# A minibinder against a Streptococcus phage protein

The starting design was an 88-residue minibinder with three helices and one strand, set against a phage protein from Streptococcus.

Target sequence: MAINRVYVDPVKVLGNEIYVSSFEEVTGRQGDKPYYIYEIDSPKERSAFLIIDRVRTAPRINRLSKVKAFTGFSIESRDFTCGGKEYHDRVFVADGFEVE

Starting design: SKAAMRNLYRRLLFIARMDSRIKREFAEELENARREVDAQPEDDEEEEVTITVPGVDAESSHEYLLLIFKQVMQALKEVIERHRAKNQ

This is the structural model for those sequences.
């Protein structure tokens, strides 16, 4: 499997008003690390997916929260499962983020 | 590897969906890239490609997305050339 990472500046891509909501931990199959999916919104991209899969822990989000900063923000395209549905979609990926 | 080519091409499409001007201006280049990737033989190679595009290099979102697009396109061309060299 090819690993392609395109690290970009999230503010330049999405703007200054990036919000995150909903949080789902998706358990991998046999022995795989879990990954974490969030829904993000910004003036430039509505209801996009953010995946955290390069670290063992991820921020827990209970309410719509404004993102203060990201670590390792990249653009990717992935196959993933969220809410019991399968997606083949564009995603943003990060190592983590902080909320206000 | 062909998997890397597909992944890089999908990022070009992602960027083009975010910026309709890029989509319009590079439509022919995108179609050419699709055909070229589709023409490459399959392989089992695993290849890691990393691109970093600093935000300080652009003054607007469009200019930044265009910079990203051009760097991803160049990376795709390089992966294709490496793949061709292996499979000549």
């Amino acid at each position: 499997m090819a690993i392609n990472r395109v690290y970009v500046d999230p503010v330049k891509v999405l703007g200054n008003e990036i919000y995150v909501s909903s949080f789902e931990e998706v358990t991998g199959r046999q022995g795989d690390k879990p990954y974490y999916i969030y829904e993000i919104d910004s003036p430039k991209e509505r209801s996009a997916f953010l995946i955290i899969d390069r670290v063992r822990t991820a921020p827990r989000i209970n309410r719509l929260s404004k993102v203060k900063a990201f670590t390792g923000f990249s653009i990717e395209s992935r196959d993933f499962t969220c809410g019991g549905k399968e997606y083949h979609d564009r995603v943003f990926v990060a190592d983590g983020f902080e909320v206000e | 590897s062909k998997a890397a080519m597909r992944n890089l091409y999908r990022r070009l499409l992602f960027i083009a969906r975010m910026d309709s001007r890029i989509k319009r201006e590079f439509a022919e280049e995108l179609e050419n890239a699709r055909r070229e990737v589709d023409a490459q033989p399959e392989d089992d190679e695993e290849e890691e490609v990393t691109i970093t595009v600093p935000g300080v290099d652009a003054e607007s979102s469009h200019e930044y997305l265009l910079l990203i697009f051009k760097q991803v396109m160049q990376a795709l061309k390089e992966v294709i050339e490496r793949h061709r060299a292996k499979n000549q």

The binder's strand paired with the target's first strand, its E47, V49, I51 and V53 making backbone hydrogen bonds to target I3, R5 and Y7. Helix 1 lay across target N4, I75 to S77, R90 and F92, while helix 3 met target V6, V8, K12 and V13.

All structures and outcomes here were predicted, and real binding may differ. Each trial made replacements in the binder and was compared with the baseline, the best design up to that point.

## Trial 1: N7W, F14Y, V49N, Y64F

The set N7W, F14Y, V49N and Y64F was predicted to fall far below the baseline. No reliable pose emerged, so the cause was uncertain. V49N put a polar side chain in the pairing strand, and Y64F removed the hydroxyl from a residue that had bonded to the backbone of target D9.

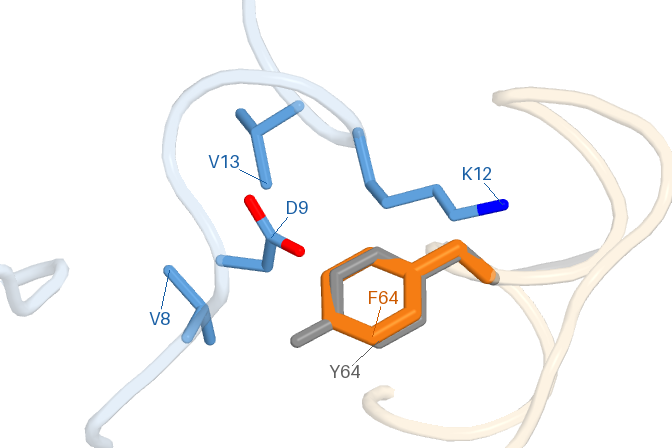
Y64F laid onto the earlier pose near target V8, D9, K12 and V13, with the old side chain gray, the new one orange and target residues blue. Only one of the repeated predictions is pictured each time, with dashes for its possible hydrogen bonds; only those that persist from model to model count as bonds in the text.

## Trial 2: E46Y, E47M, I51D, V72A

The predicted effect of E46Y, E47M, I51D and V72A was much weaker binding. The variant could not be placed with confidence. Binder I51 and V72 had both rested against target V6, and a charge at one with a smaller side chain at the other plausibly spoiled that nonpolar patch.

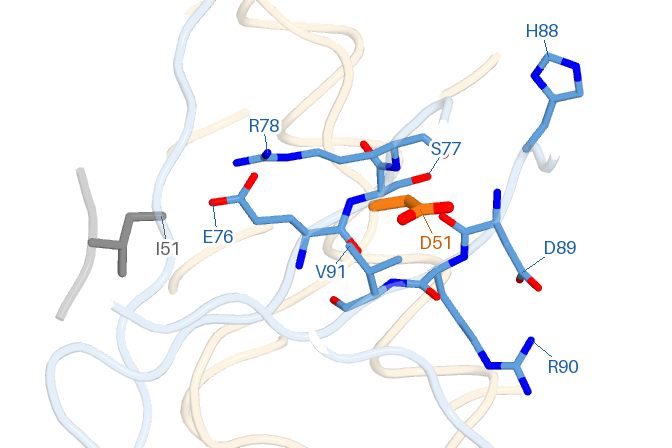
I51D laid onto the earlier pose, with target E76 to R78 and H88 to V91.

## Trial 3: R11I, T50I, G55S, E59R

R11I, T50I, G55S and E59R made what was predicted to be a far better binder, which became the baseline. In helix 1, R11 had formed a salt bridge with target E76 and hydrogen bonds to the target backbone. Isoleucine gave these up and nestled against target V6, I75 and E76, suggesting that the site suited a compact nonpolar group.

In the binder's loop, S55 gained hydrogen bonds to target D9 and K12, which glycine had only grazed. Binder I50 kept threonine's contact with target Y7, and R59 found no lasting partner. The credit could not be divided among the four.

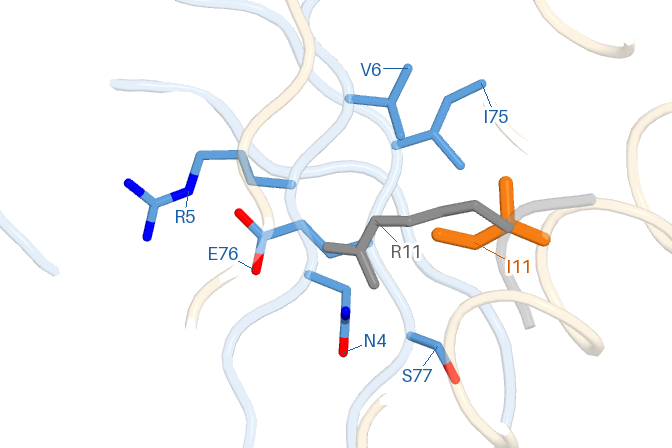
R11I with target N4, R5, V6, I75, E76 and S77.

## Trial 4: F14W, I51P

With F14W and I51P, the target was expected to be held far more weakly. Tryptophan kept much of phenylalanine's packing and added a hydrogen bond to target E45. Proline, which has no backbone NH, lost the pairing with target R5 and Y7, and binder V49 also let go of target R5. The broken strand pairing was the likelier cause.

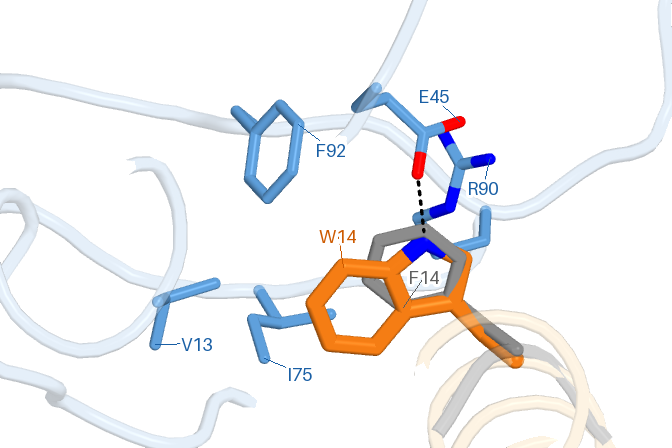
F14W with target V13, E45, I75, R90 and F92.

## Trial 5: A4S, Y64M

A4S with Y64M roughly matched the baseline in the prediction and was not kept. Serine in helix 1 formed hydrogen bonds with target N4, while binder N7 lost its own. Methionine in helix 3 still touched target V8 and K12, but not D9 or V13. The tyrosine was apparently replaceable, unless the serine made up for its loss.

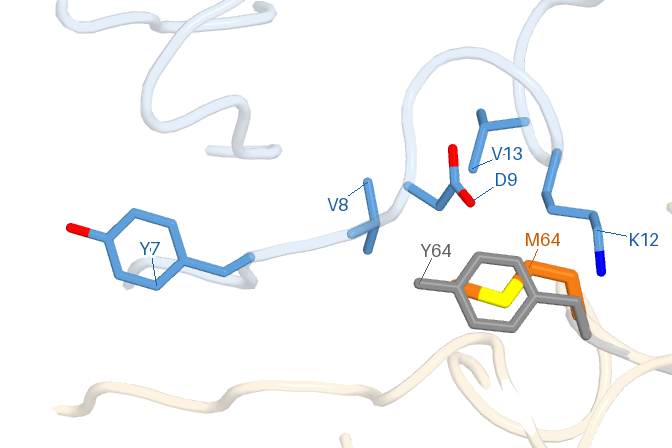
Y64M with target Y7, V8, D9, K12 and V13.

## Trial 6: I11E, Y64M

I11E and Y64M were expected to weaken binding greatly, and gave no dependable pose. Since Y64M had been tolerated alongside A4S, suspicion fell on I11E. A carboxylate there would have faced the nonpolar V6 and I75 of the target and the like charge of its E76.

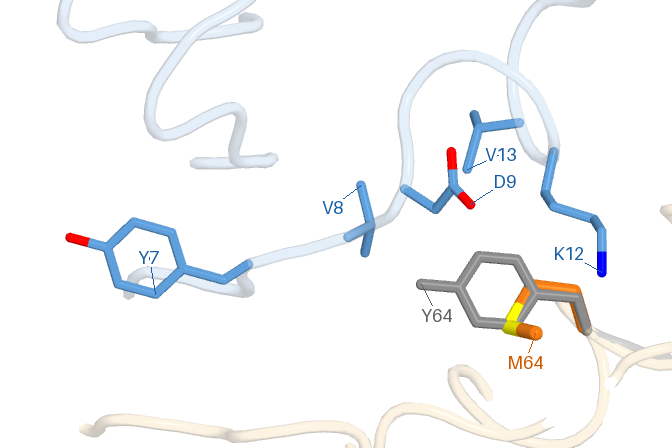
Y64M laid onto the earlier pose near target Y7, V8, D9, K12 and V13.

## Trial 7: F14N, V53F

F14N and V53F made a worse binder in the prediction. Asparagine traded the ring's packing against target E45, I75, R90 and F92 for a hydrogen bond to the backbone of target E76. Binder F53 kept the strand pairing with target Y7, but nearby S55 lost its bond to target K12. Either replacement could have been responsible.

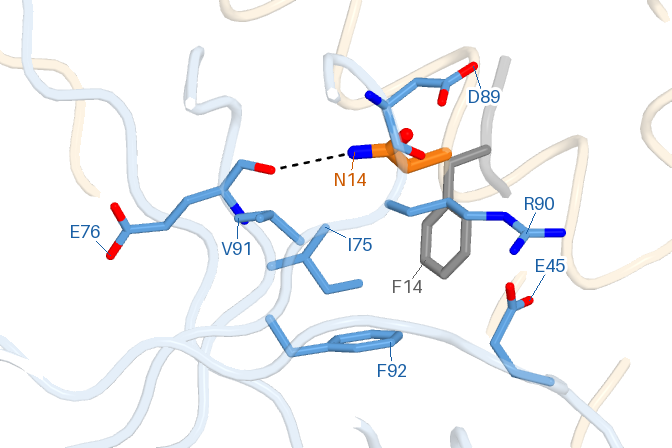
F14N with target E45, I75, E76, D89, R90 and F92.

## Trial 8: R10Q, R17K, S61G, I68Q

Under R10Q, R17K, S61G and I68Q, the modelled hold on the target was weaker. In helix 1, Q10 scarcely reached target S77, and K17 lost arginine's salt bridge to target E45. In helix 3, glycine gave up serine's hydrogen bonds to target K12 and K44, while Q68 set a polar amide against target V8. These losses may have added up.

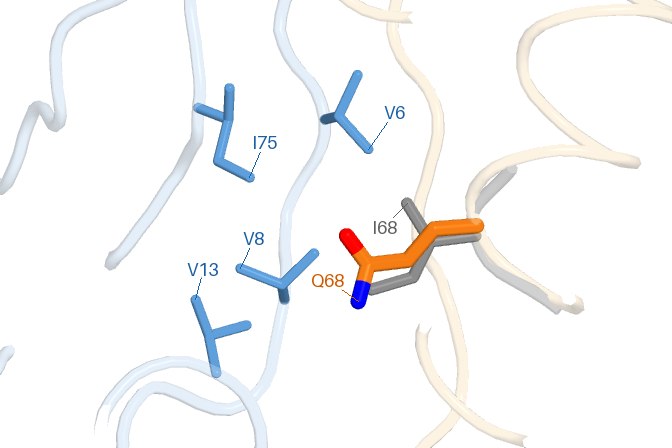
I68Q with target V6, V8, V13 and I75.

## Trial 9: N7Y, I51W

The pair N7Y and I51W was predicted to trail the baseline badly. The tyrosine exchanged asparagine's hydrogen bonds to target N4 and S77 for one to the backbone of target I75, and the tryptophan kept the strand pairing. However, binder L8 lost touch with target N4, and binder I11 with target V6. The large rings may have crowded their neighbours away.

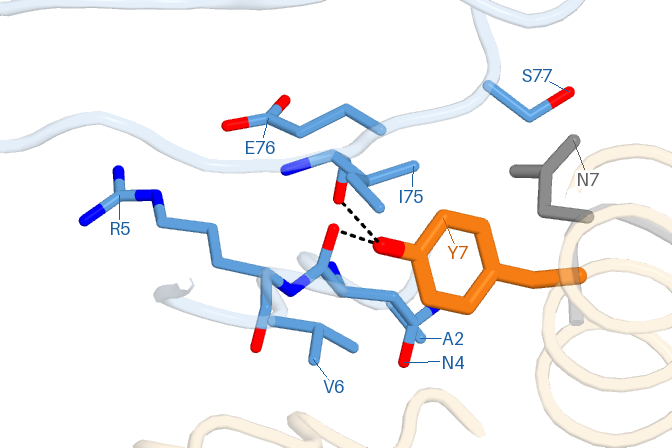
N7Y with target N4, V6, I75, E76 and S77.

## Trial 10: N7D, F14E

The computed effect of N7D and F14E was binding neither stronger nor weaker, so the baseline stood. Aspartate stayed against target N4 and S77 without asparagine's hydrogen bonds. Glutamate replaced the ring's broad packing with a salt bridge to target R90, perhaps offset by the like charge of target D89. An aromatic ring thus appeared unnecessary at binder position 14.

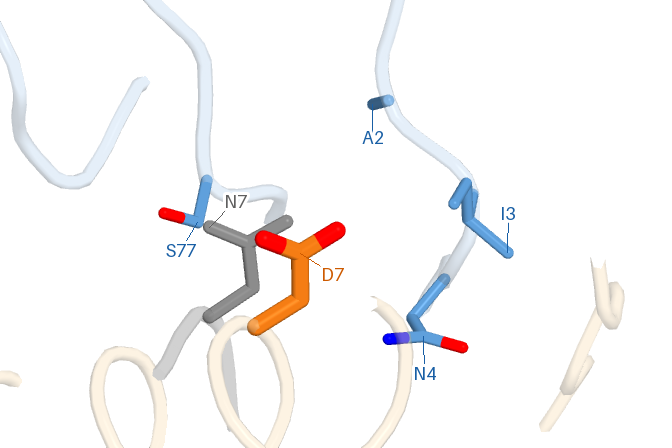
N7D with target A2, I3, N4 and S77.

## Trial 11: N7H, R17Q

N7H and R17Q were probably a neutral change and were not retained. Histidine kept the contact with target N4 and the hydrogen bond to target S77. Glutamine lost the salt bridge to target E45 but also removed a positive charge beside target R90, effects that may have cancelled.

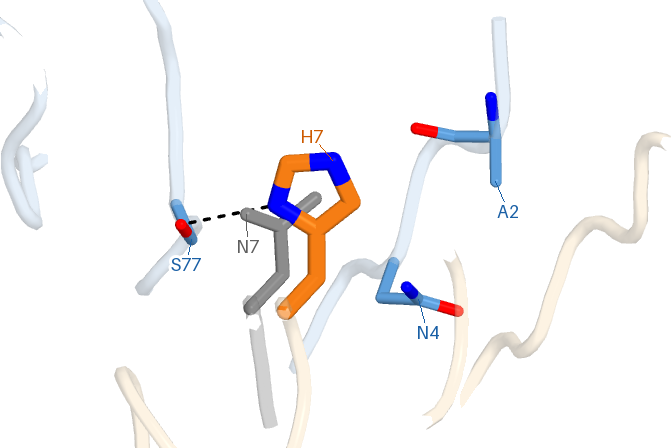
N7H with target A2, N4 and S77.

## Trial 12: A3V, E47Y, Y64R, L65I

With A3V, E47Y, Y64R and L65I, the expected grip on the target was far weaker. No trustworthy pose was available to explain it. Binder Y64 and L65 had covered target V13, and arginine would have brought a charge to that nonpolar surface, close to the like-charged target K12.

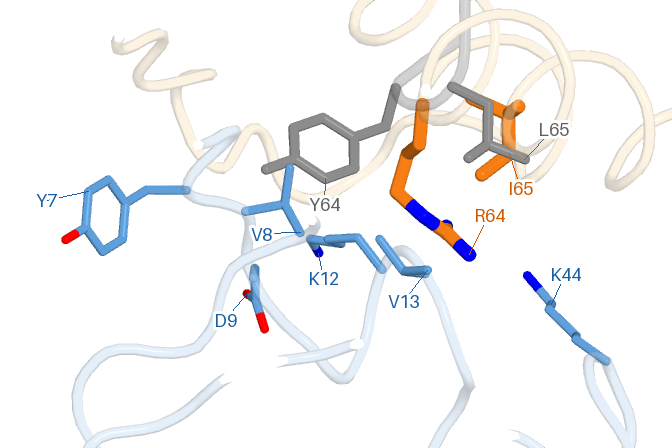
Y64R and L65I with target V8, D9, K12, V13 and K44.

## Trial 13: N7Q, R17K, E46L, I51A

The set N7Q, R17K, E46L and I51A was computed to perform far below the baseline. The pose shifted, and binder Q7, K17 and L46 had no lasting contacts. Binder A51 remained paired with target Y7 but lost target R5 and V6. Alanine was perhaps too small to help seat the strand, though its effect was not isolated.

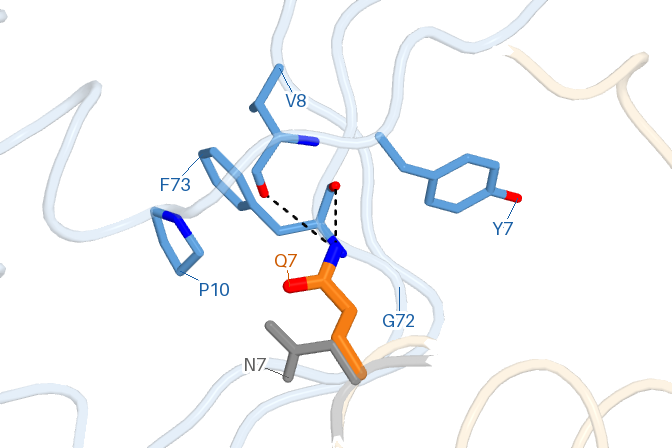
N7Q, with the old binder laid onto the new pose, near target Y7, V8, P10, G72 and F73.

## Trial 14: F14E, A58Y

F14E and A58Y were expected to leave binding about the same, and the baseline stayed. Glutamate again exchanged the ring's packing for a salt bridge with target R90. Binder Y58 kept the loop's hydrogen bond to target K12, as suited a bond made through the backbone.

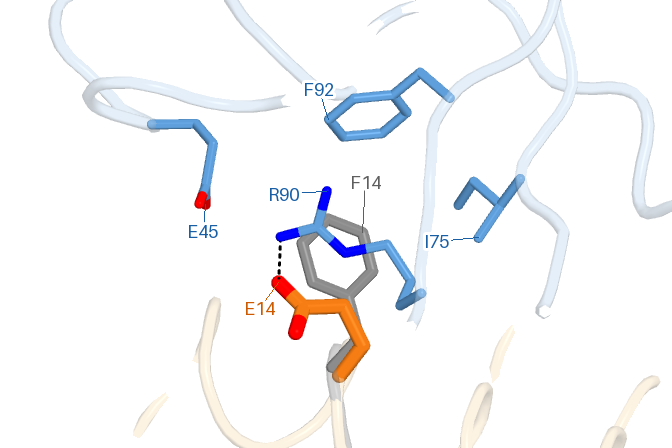
F14E with target E45, I75, R90 and F92.

## Trial 15: M18L, E81A

M18L and E81A made a better binder as modelled, and both were carried forward. Methionine in helix 1 had touched target V13, whereas leucine lay against target K44, and binder R10 gained a hydrogen bond to target S77. Position 81 in helix 3 had no steady target contact in either form. Leucine may have fitted better, or alanine may have steadied its helix.

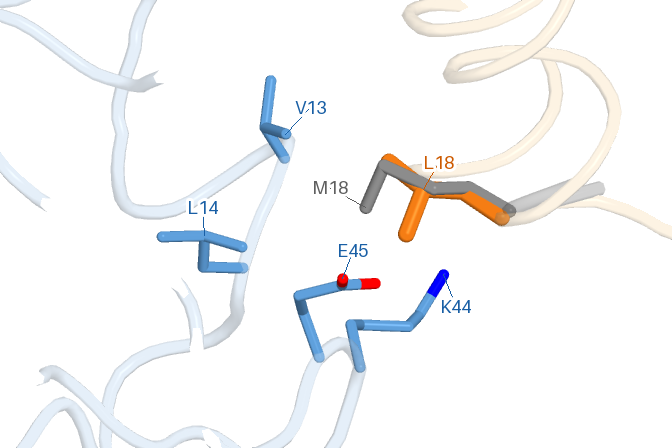
M18L with target V13, L14, K44 and E45.

## Trial 16: F14I, L18M

With F14I and L18M, the target was predicted to be held more weakly. Isoleucine kept target I75 but exchanged target R90 and F92 for D89. Methionine left target K44 for V13 and F92, and binder N7 and R10 lost their hydrogen bonds to target S77. This fitted a preference for leucine at 18, although F14I could also have contributed.

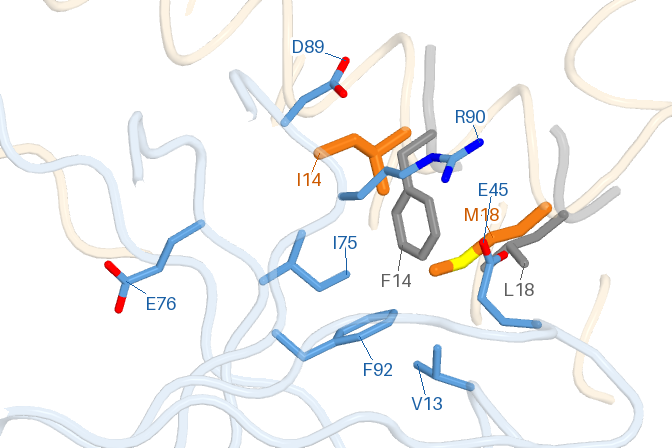
F14I and L18M with target V13, E45, I75, D89, R90 and F92.

## Trial 17: L18V, S55Y

L18V with S55Y fell far short of the baseline in the prediction. The shorter valine only brushed target K44 and E45. Tyrosine stayed against target D9 but lost serine's hydrogen bond to it and the contact with target K12. Both positions seemed sensitive to size, though their effects were not separated.

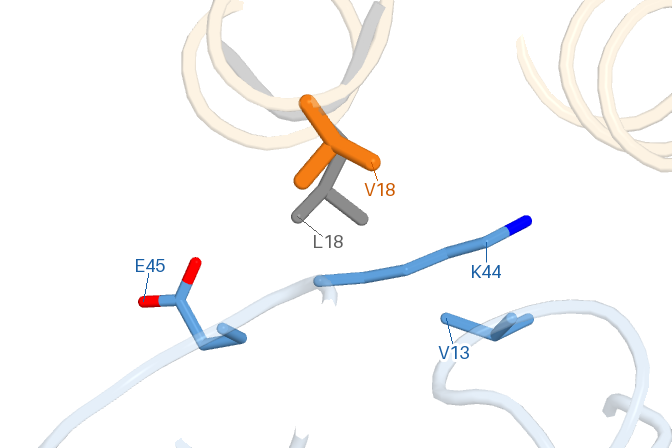
L18V with target V13, K44 and E45.

## Trial 18: F14G, Q40E

The predicted effect of F14G and Q40E was stronger binding, and the variant became the baseline. Glycine gave up the ring's packing against target I75, R90 and F92 and made a backbone hydrogen bond to R90. Binder R10 and R17 gained salt bridges to target D79 and D89, respectively. Removing the side chain may have let helix 1 settle closer. Binder E40, in a loop, had no steady target contact, but an indirect contribution remained possible.

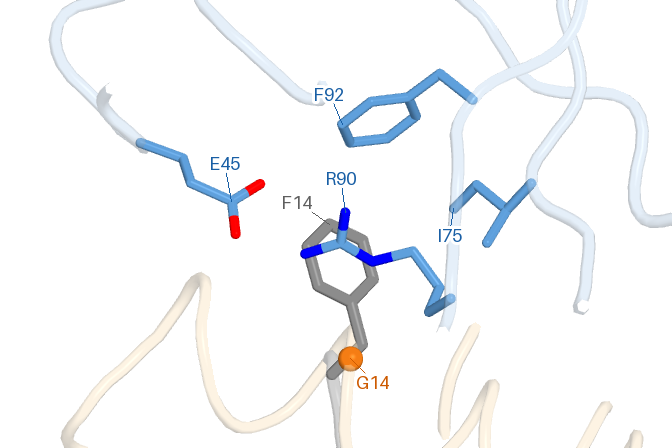
F14G with target E45, I75, R90 and F92.

## Trial 19: V37I, T52I

V37I and T52I were probably neutral and were not adopted. Position 37 in helix 2 stayed clear of the target, and isoleucine at strand position 52 leaned on target Y7 as threonine had.

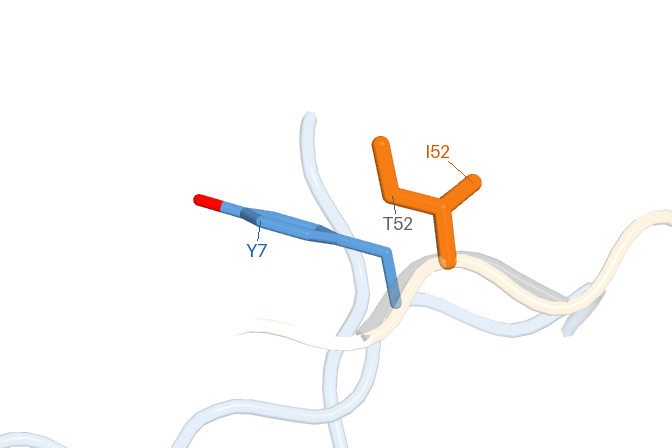
T52I with target Y7.

## What the predictions favored

The best design came from trial 18 and was predicted to bind far better than the start, with a confidently modelled interface. It carried R11I, F14G, M18L, Q40E, T50I, G55S, E59R and E81A.

Final design: SKAAMRNLYRILLGIARLDSRIKREFAEELENARREVDAEPEDDEEEEVIITVPSVDARSSHEYLLLIFKQVMQALKEVIARHRAKNQ

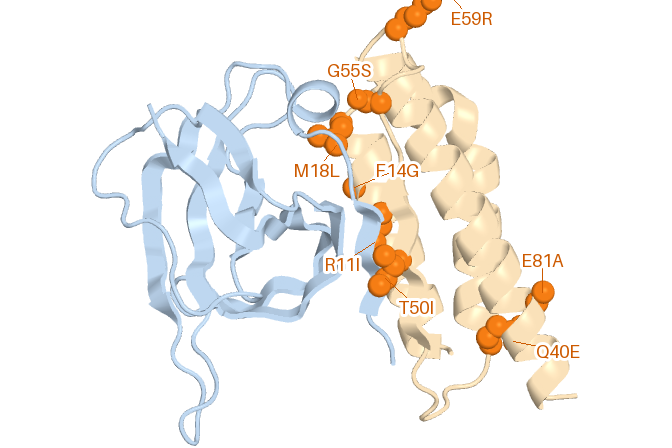
The final complex, with the target pale blue, the binder pale orange and the side chains that differ from the start as orange spheres.

The predictions favored intact pairing of binder positions 47, 49, 51 and 53 with target I3, R5 and Y7, and nonpolar cover of target V6 by binder I11, I51 and V72. Every variant that replaced I51, whether with aspartate, proline, tryptophan or alanine, fared far worse, though each carried other replacements.

Along helix 1, they favored a modest polar side chain at 7, glycine at 14 and leucine at 18, with arginines at 10 and 17 reaching target D79, E45 and D89. Glutamate was tolerated at 14, beside target R90. Elsewhere, they favored serines at binder positions 55 and 61 to bond with target D9, K12 and K44, and largely nonpolar side chains at 64, 65 and 68 over target V8 and V13.

Judging from combined replacements, the features to avoid were proline or a charge at binder position 51, a charge at 11 or 64, and large aromatic rings at 7 or 55.